# Designing a minibinder for a Bacillus OB domain

This site poses a problem of mixed chemistry. Hydrophobic side chains lie among charged and polar ones, next to a strand with backbone groups available for hydrogen bonding. A binder has to cover the greasy surface while accommodating its polar neighbours.

The target was an OB domain-containing protein from Bacillus, possibly a single domain of it, and the starting design was a 67-residue minibinder. All structures and binding effects here were predicted from modelled interfaces, and none was measured.

Target sequence: MELDEIKQYVTHLSEELRLNAVHEQHVIIGGKIVNIIPPFIKENSIFIVSIDDGIGTMNVLVSDDFMSQFKEEVVLGEYVFFEGFANVVSRSIKNEVKKDVSVFAYSLKDITKDEKVL

Starting binder: QRTKTKRIPPKGLDILAVFTVDDDTITARFTYEEDGEEKTVVFEMPRSKNDRRSALVLINKFYLFLN

Structure prediction before any mutation:
């Protein structure tokens, strides 16, 4: 799936969101799954799914329940479209501040419907 | 205006997390050991109605930062 096709189904491309995100803004983002990181600790039920949309990557945080619900769709190398909220986080080390943008997703967008001519 | 302190030990590491919540911001300060040195990194974001979810986001950002 090419970038021009991905654009049709999203509110933001990866780099647009990274630059312009407002915390807790509703977003639809999509791309190829290039990494899936399981929870780091026992009490943390968060998976991190990384997508690549052809311009860049974006980390998507999803719950254990989300992963159970969408286990057939959320697979390395597959194209998926997440619906969720932007997370805008500042990281500080020795007074150096960097912005880190991710998405917390609660659903997948179904793009298998017939396309309309725009 | 509320401060919560929590020790979050991963397997084999001793990590101290201090969460501070005020009117506008949730902040997490992680203290950890790297190469025999104690180090600190701070993550923060605007406060939301779901402090538990926000805390989980900050914890996951910290673990990504470590790896």
């Amino acid at each position: 799936m090419e970038l021009d096709e991905i654009k049709q189904y999203v509110t933001h491309l990866s780099e647009e969101l990274r630059l312009n995100a407002v915390h807790e803004q509703h977003v639809i983002i999509g791309g190829k799954i290039v990494n899936i990181i399981p929870p780091f600790i026992k009490e943390n039920s968060i998976f991190i799914v990384s997508i690549d949309d052809g311009i860049g990557t974006m980390n998507v945080l999803v719950s254990d329940d989300f992963m159970s619900q969408f286990k057939e769709e959320v697979v390395l190398g597959e194209y998926v479209f997440f619906e969720g909220f932007a997370n805008v986080v500042s990281r500080s080390i020795k007074n150096e501040v960097k912005k880190d943008v991710s998405v917390f997703a609660y659903s997948l967008k179904d793009i298998t419907k017939d396309e309309k001519v725009l | 205006q509320r401060t919560k302190t929590k020790r979050i030990p991963p397997k084999g590491l001793d990590i101290l997390a201090v969460f501070t919540v005020d009117d506008d911001t949730i902040t997490a300060r992680f203290t950890y050991e790297e190469d025999g040195e104690e180090k600190t990194v701070v993550f923060e974001m605007p406060r939301s109605k779901n402090d538990r979810r926000s805390a989980l986001v900050l914890i996951n950002k910290f673990y990504l930062f470590l790896n």

The binder's fourth strand paired with the target backbone at S90 and S92, while its helix lay across target residues including F40, I46, I48 and V89. Each candidate carried one or more binder swaps and was compared with the baseline, the best design up to that point.

## R53L+V57Q

Predicted affinity decreased sharply with R53L+V57Q. In the binder's helix, R53 had rested on target F104, and V57 on target L61 and N87. The candidate had no reliable docked structure. A polar amide may fit poorly where valine met leucine, but the loss of arginine could also have been responsible.

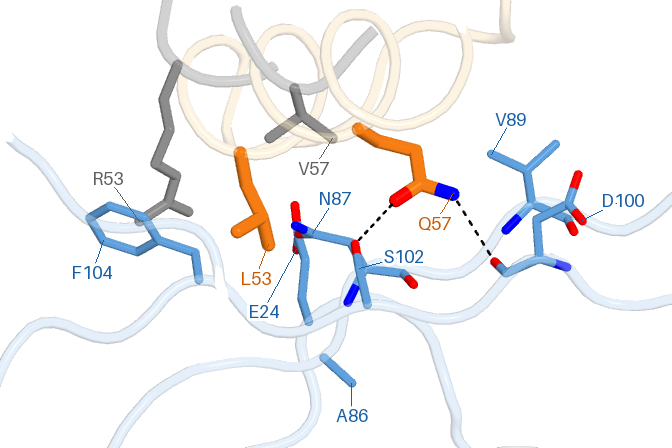
R53L+V57Q near target N87 and F104, with old side chains in gray, new ones in orange and target residues in blue. Only one of the repeated predictions is pictured each time, with dashes for its possible hydrogen bonds; the text counts only contacts that most of the models share.

## M45L+L58Y

M45L+L58Y scored far below the baseline. Binder M45, on the pairing strand, had touched target H23 and V89, and binder L58 had reached V89 from the helix. The model could not place this candidate with confidence. Branching at 45 or extra bulk at 58 may have spoiled the fit around V89.

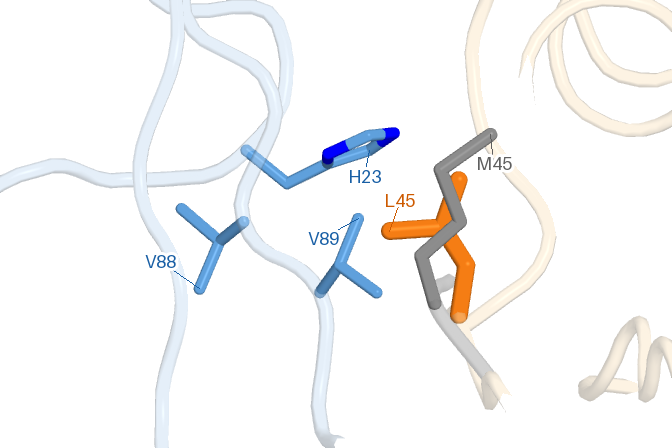
M45L beside target H23 and V89, with the candidate laid onto the earlier design's pose.

## F43V+Y63R

By the model, F43V+Y63R was much less likely to bind. The binder lost the ring of F43, which had covered target V89 and R91, and that of Y63, which had met target F40. No dependable complex emerged, and either loss of aromatic packing could account for that.

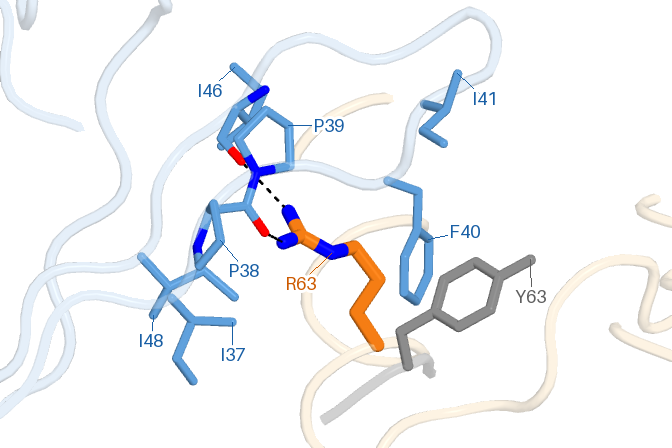
Y63R near target I37 and F40.

## I59V

I59V underperformed in silico. This binder helix position only grazed target N44, both before and after losing a carbon, so the contacts did not explain the decline.

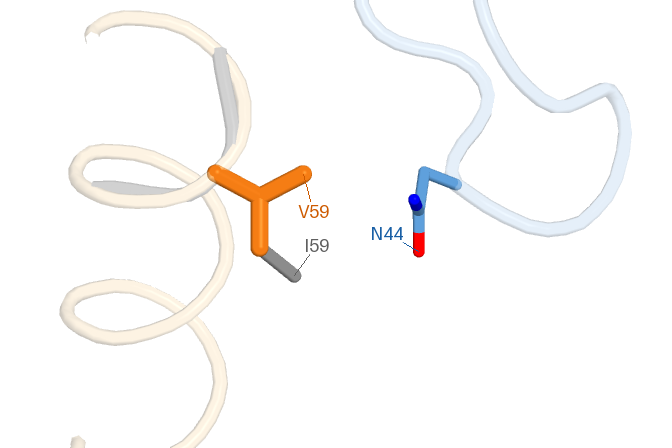
I59V next to target N44.

## M45H

M45H was predicted to be very harmful. Binder M45 had lain against target H23 and V89, whereas the histidine version found no convincing placement. Since this swap came alone, it suggested that a polar imidazole is a poor substitute for a nonpolar side chain here.

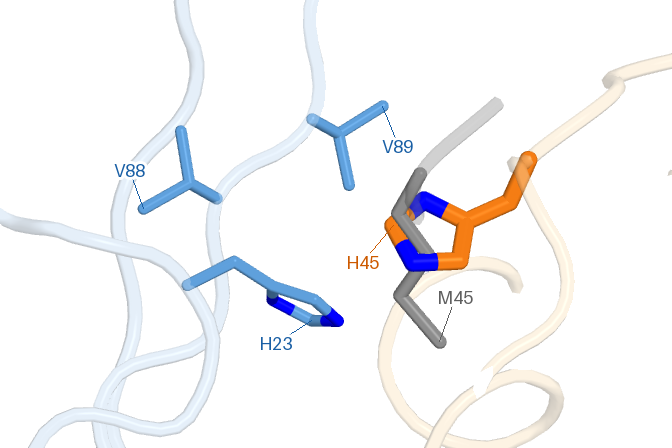
M45H beside target H23, V88 and V89.

## K61E

Predicted affinity increased greatly with K61E, which became the new baseline. In the binder's helix, K61 had formed a salt bridge with target D100, hydrogen-bonded to S102, and touched V89 and D100. Glutamate kept the hydrogen bond and the packing but brought like charges together, so its own contacts did not explain the gain.

Elsewhere, binder I59 gained contact with target F40, binder N60 with target L61, and binder Y63 with target I37. The helix may have settled more favorably, outweighing the lost salt bridge.

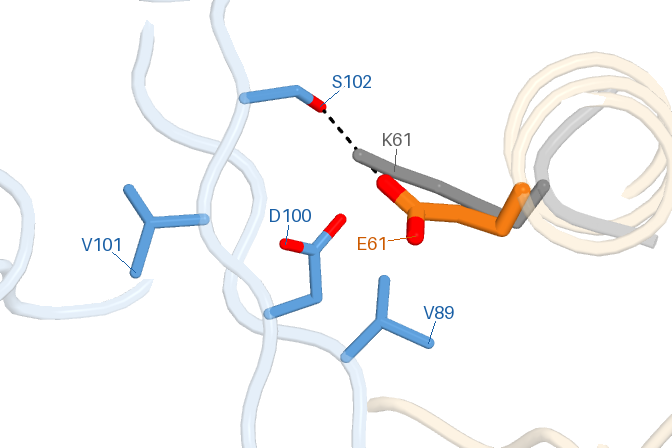
K61E among target V89, D100 and S102.

## V42I

V42I left predicted affinity essentially unchanged and was not kept. Valine and isoleucine at this binder strand position both hydrogen-bonded to target S92 backbone to backbone, an interaction that does not directly involve the side chain.

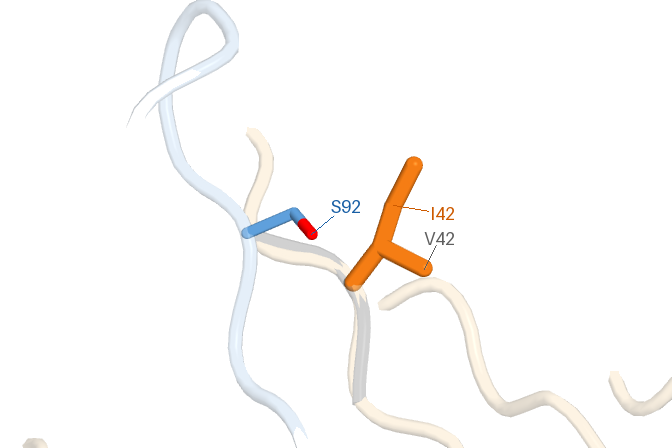
V42I opposite target S92.

## L64V+F65R

L64V+F65R scored well below the baseline. At the end of the binder's helix, L64 had reached target I48 and N59, while the shorter valine reached only I48. Binder F65 had covered target R91 and I93. Arginine still touched R91 and gained a salt bridge to target D100, but it lost I93 and put positive charge beside R91. Binder E61 also stopped packing on D100.

Reduced hydrophobic coverage or repulsion may have outweighed the new salt bridge, though the effects of the swaps could not be separated.

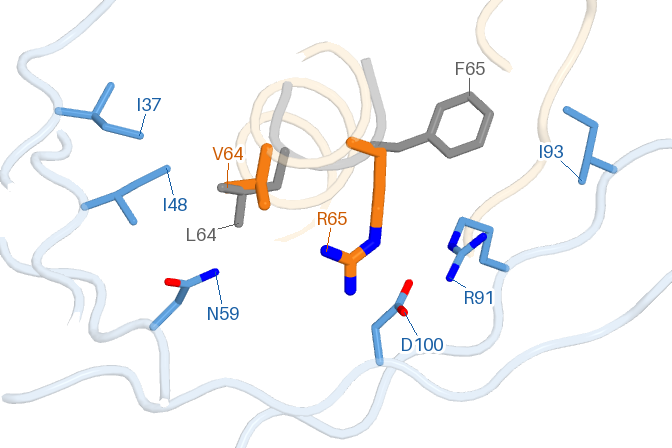
L64V+F65R near target I48, N59, R91, I93 and D100.

## E44Q+F65W

E44Q+F65W was predicted to be harmless but offered no gain, so the baseline stood. Binder Q44 retained the backbone hydrogen bond to target S90, and binder W65 covered target R91 and I93 as phenylalanine had. Binder E61 lost its packing on target D100. The larger aromatic ring apparently fitted without adding partners.

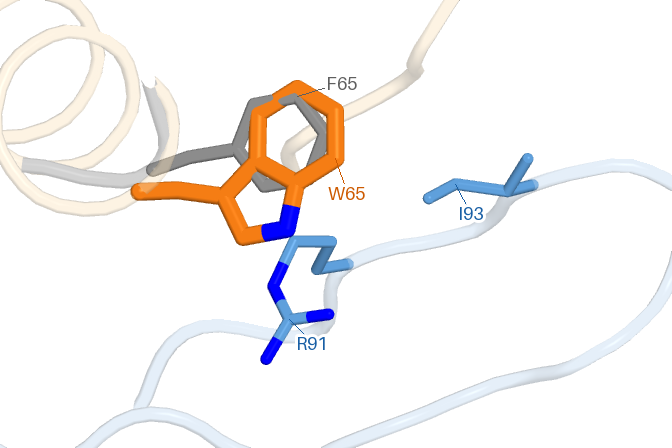
F65W against target R91 and I93.

## E44H+L64K

In silico, E44H+L64K underperformed by a wide margin. Binder E44 had paired with the backbone of target S90, and binder L64 had met target I48 and N59, but the candidate's docking was too uncertain to assign contacts. Placing a charged lysine against I48 was a plausible cause, although histidine may have contributed.

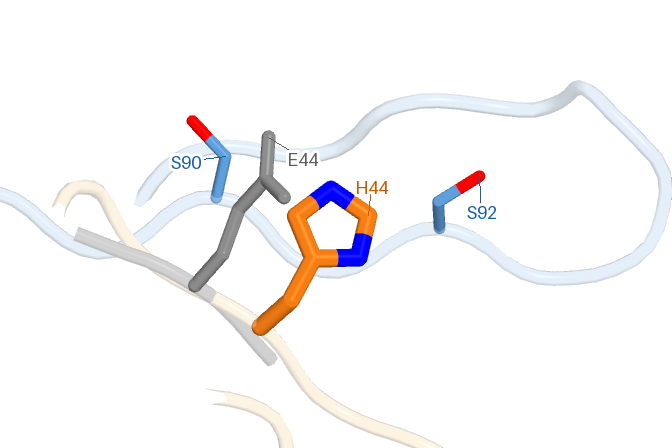
E44H near target S90 and S92.

## P10I+L64I

P10I+L64I outperformed the baseline in silico and replaced it. On the binder's first strand, P10 had made no consistent contact, while isoleucine packed against target F40. Binder I64 kept leucine's partners, target I48 and N59. Binder N60 also gained F40, and binder E61 lost its packing on target D100.

Better coverage of the hydrophobic F40 ring was a reasonable explanation, but neither swap was tried alone.

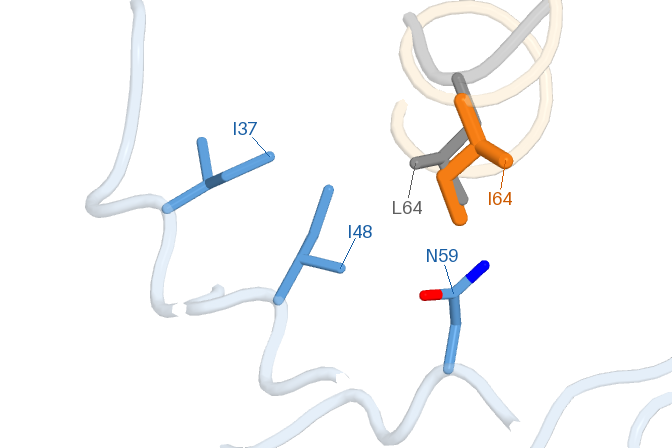
L64I near target I37, I48 and N59.

## K6S+I10L

K6S+I10L scored level with the baseline and was set aside. Binder K6 had only brushed target E43, and serine made no lasting contact. Binder L10 still covered target F40, although binder P9 lost touch with target I41. Either aliphatic isomer seemed to serve at position 10.

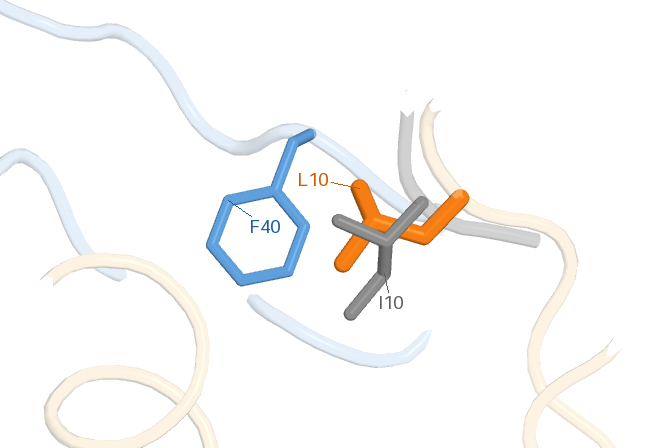
I10L against target F40.

## L58V+N60D

The model rated L58V+N60D far less likely to bind. Shortening binder L58 removed its contact with target V89. Binder D60 kept asparagine's hydrogen bond to target N44 and its packing on target I46, I48 and L61, but lost F40. Binder P9 also lost target I41.

The shorter reach at 58 or the cost of holding a carboxylate among hydrophobic residues could each have explained the drop.

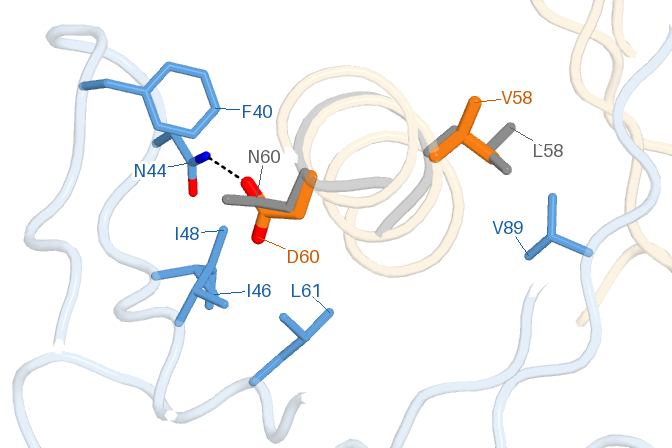
L58V+N60D near target F40, N44, I46, I48, L61 and V89.

## V42S+E61D

Predicted affinity held steady with V42S+E61D, and the baseline stayed. Binder S42 preserved the backbone pairing with target S92. Binder D61 still touched target V89 and sat near the like charge of D100, but lacked glutamate's hydrogen bond to S102. Binder P9 lost target I41. The S102 bond therefore seemed dispensable, at least in this combination.

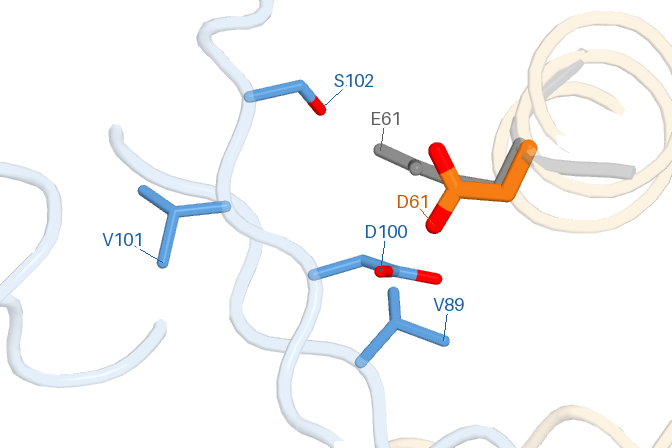
E61D near target V89, D100 and S102.

## V42I

On the updated baseline, V42I was again predicted to be neutral and was not adopted. The binder's backbone hydrogen bond to target S92 persisted, consistent with a position tolerant of different side chains.

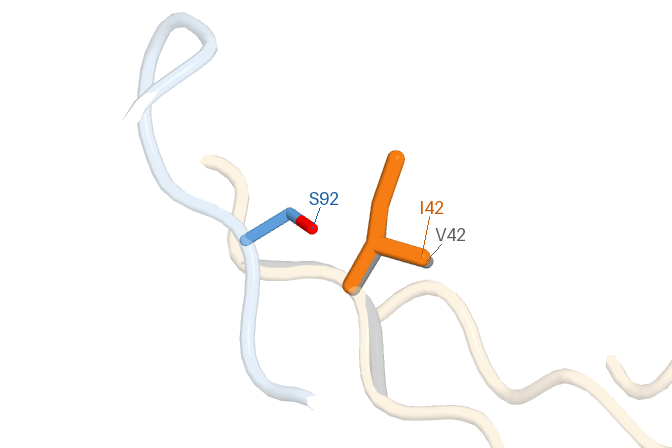
V42I beside target S92.

## L56H

Predicted affinity decreased with L56H. In the binder's helix, L56 had packed against target N44 and I46, whereas histidine only skimmed these and target E43. Binder P9 also lost target I41. The flat, polar ring probably covered this spot less well than leucine.

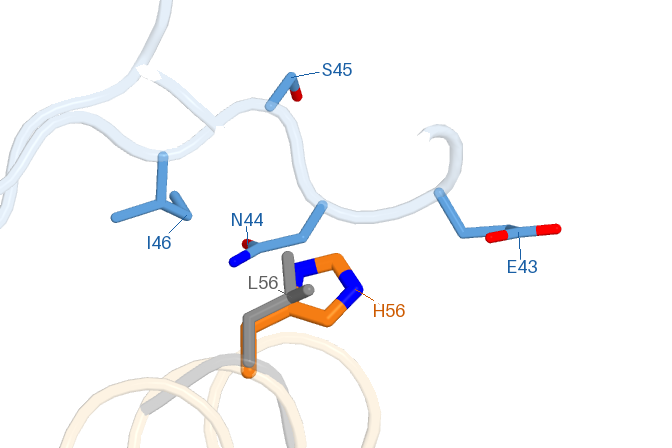
L56H near target E43, N44 and I46.

## M45F

M45F scored about the same as the baseline and was not retained. Binder F45 met target H23 and V89 as methionine had, although binder L58 lost its contact with V89. Since this position accepted a phenyl ring, the earlier result with histidine more likely reflected polarity than bulk.

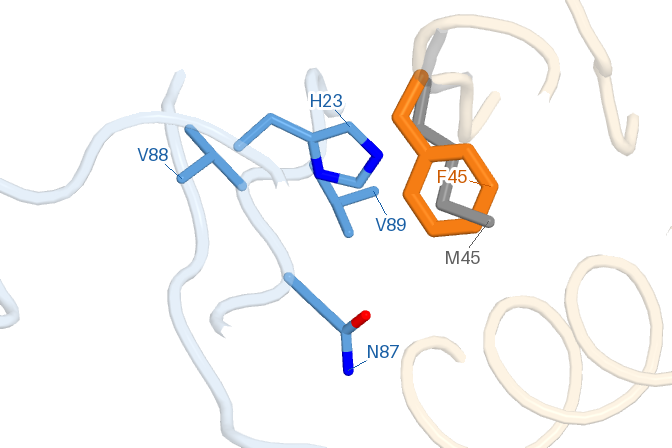
M45F beside target H23 and V89.

## The final design

The best design overall carried P10I+K61E+L64I. It scored far above the starting binder, and its interface was predicted with confidence.

Final binder: QRTKTKRIPIKGLDILAVFTVDDDTITARFTYEEDGEEKTVVFEMPRSKNDRRSALVLINEFYIFLN

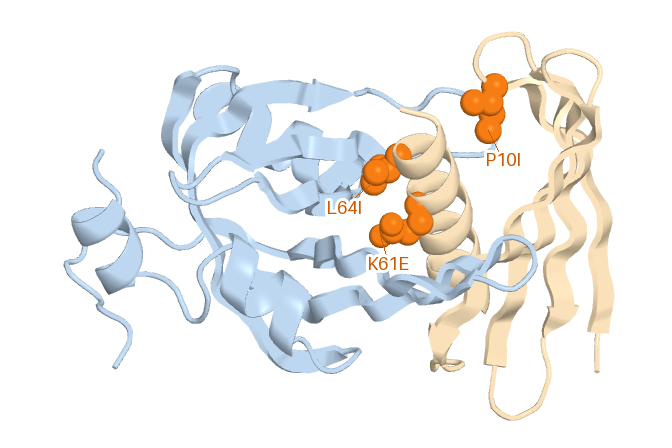
The final complex, with the target in pale blue, the binder in pale orange and side chains that differ from the start as orange spheres.

## What this target wants

The predictions favored a paired strand backed by broad hydrophobic coverage. Binder positions 42 and 44 bonded through the backbone to target S92 and S90. Position 42 tolerated valine, isoleucine or serine, and 44 tolerated glutamate or glutamine. Around target V89, the favored designs kept binder F43 and L58, with methionine or phenylalanine at 45. Target R91 and I93 suited an aromatic residue at binder 65.

Around target F40, I46 and I48, the predictions favored isoleucine or leucine at binder 10 and 64, leucine at 56, isoleucine at 59 and a neutral asparagine at 60. Binder R53, V57 and Y63 also carried contacts, though they were changed only in pairs. At binder 61, glutamate was strongly preferred to lysine despite the nearby target D100, and aspartate appeared acceptable. Charge pairing alone was thus a poor guide.

The predictions argued against histidine at binder 45 or 56 and valine at 59. With less certainty, because those swaps came in pairs, they also argued against shortening binder 43, 58 or 64, enlarging 58, and putting charge at 60, 63, 64 or 65.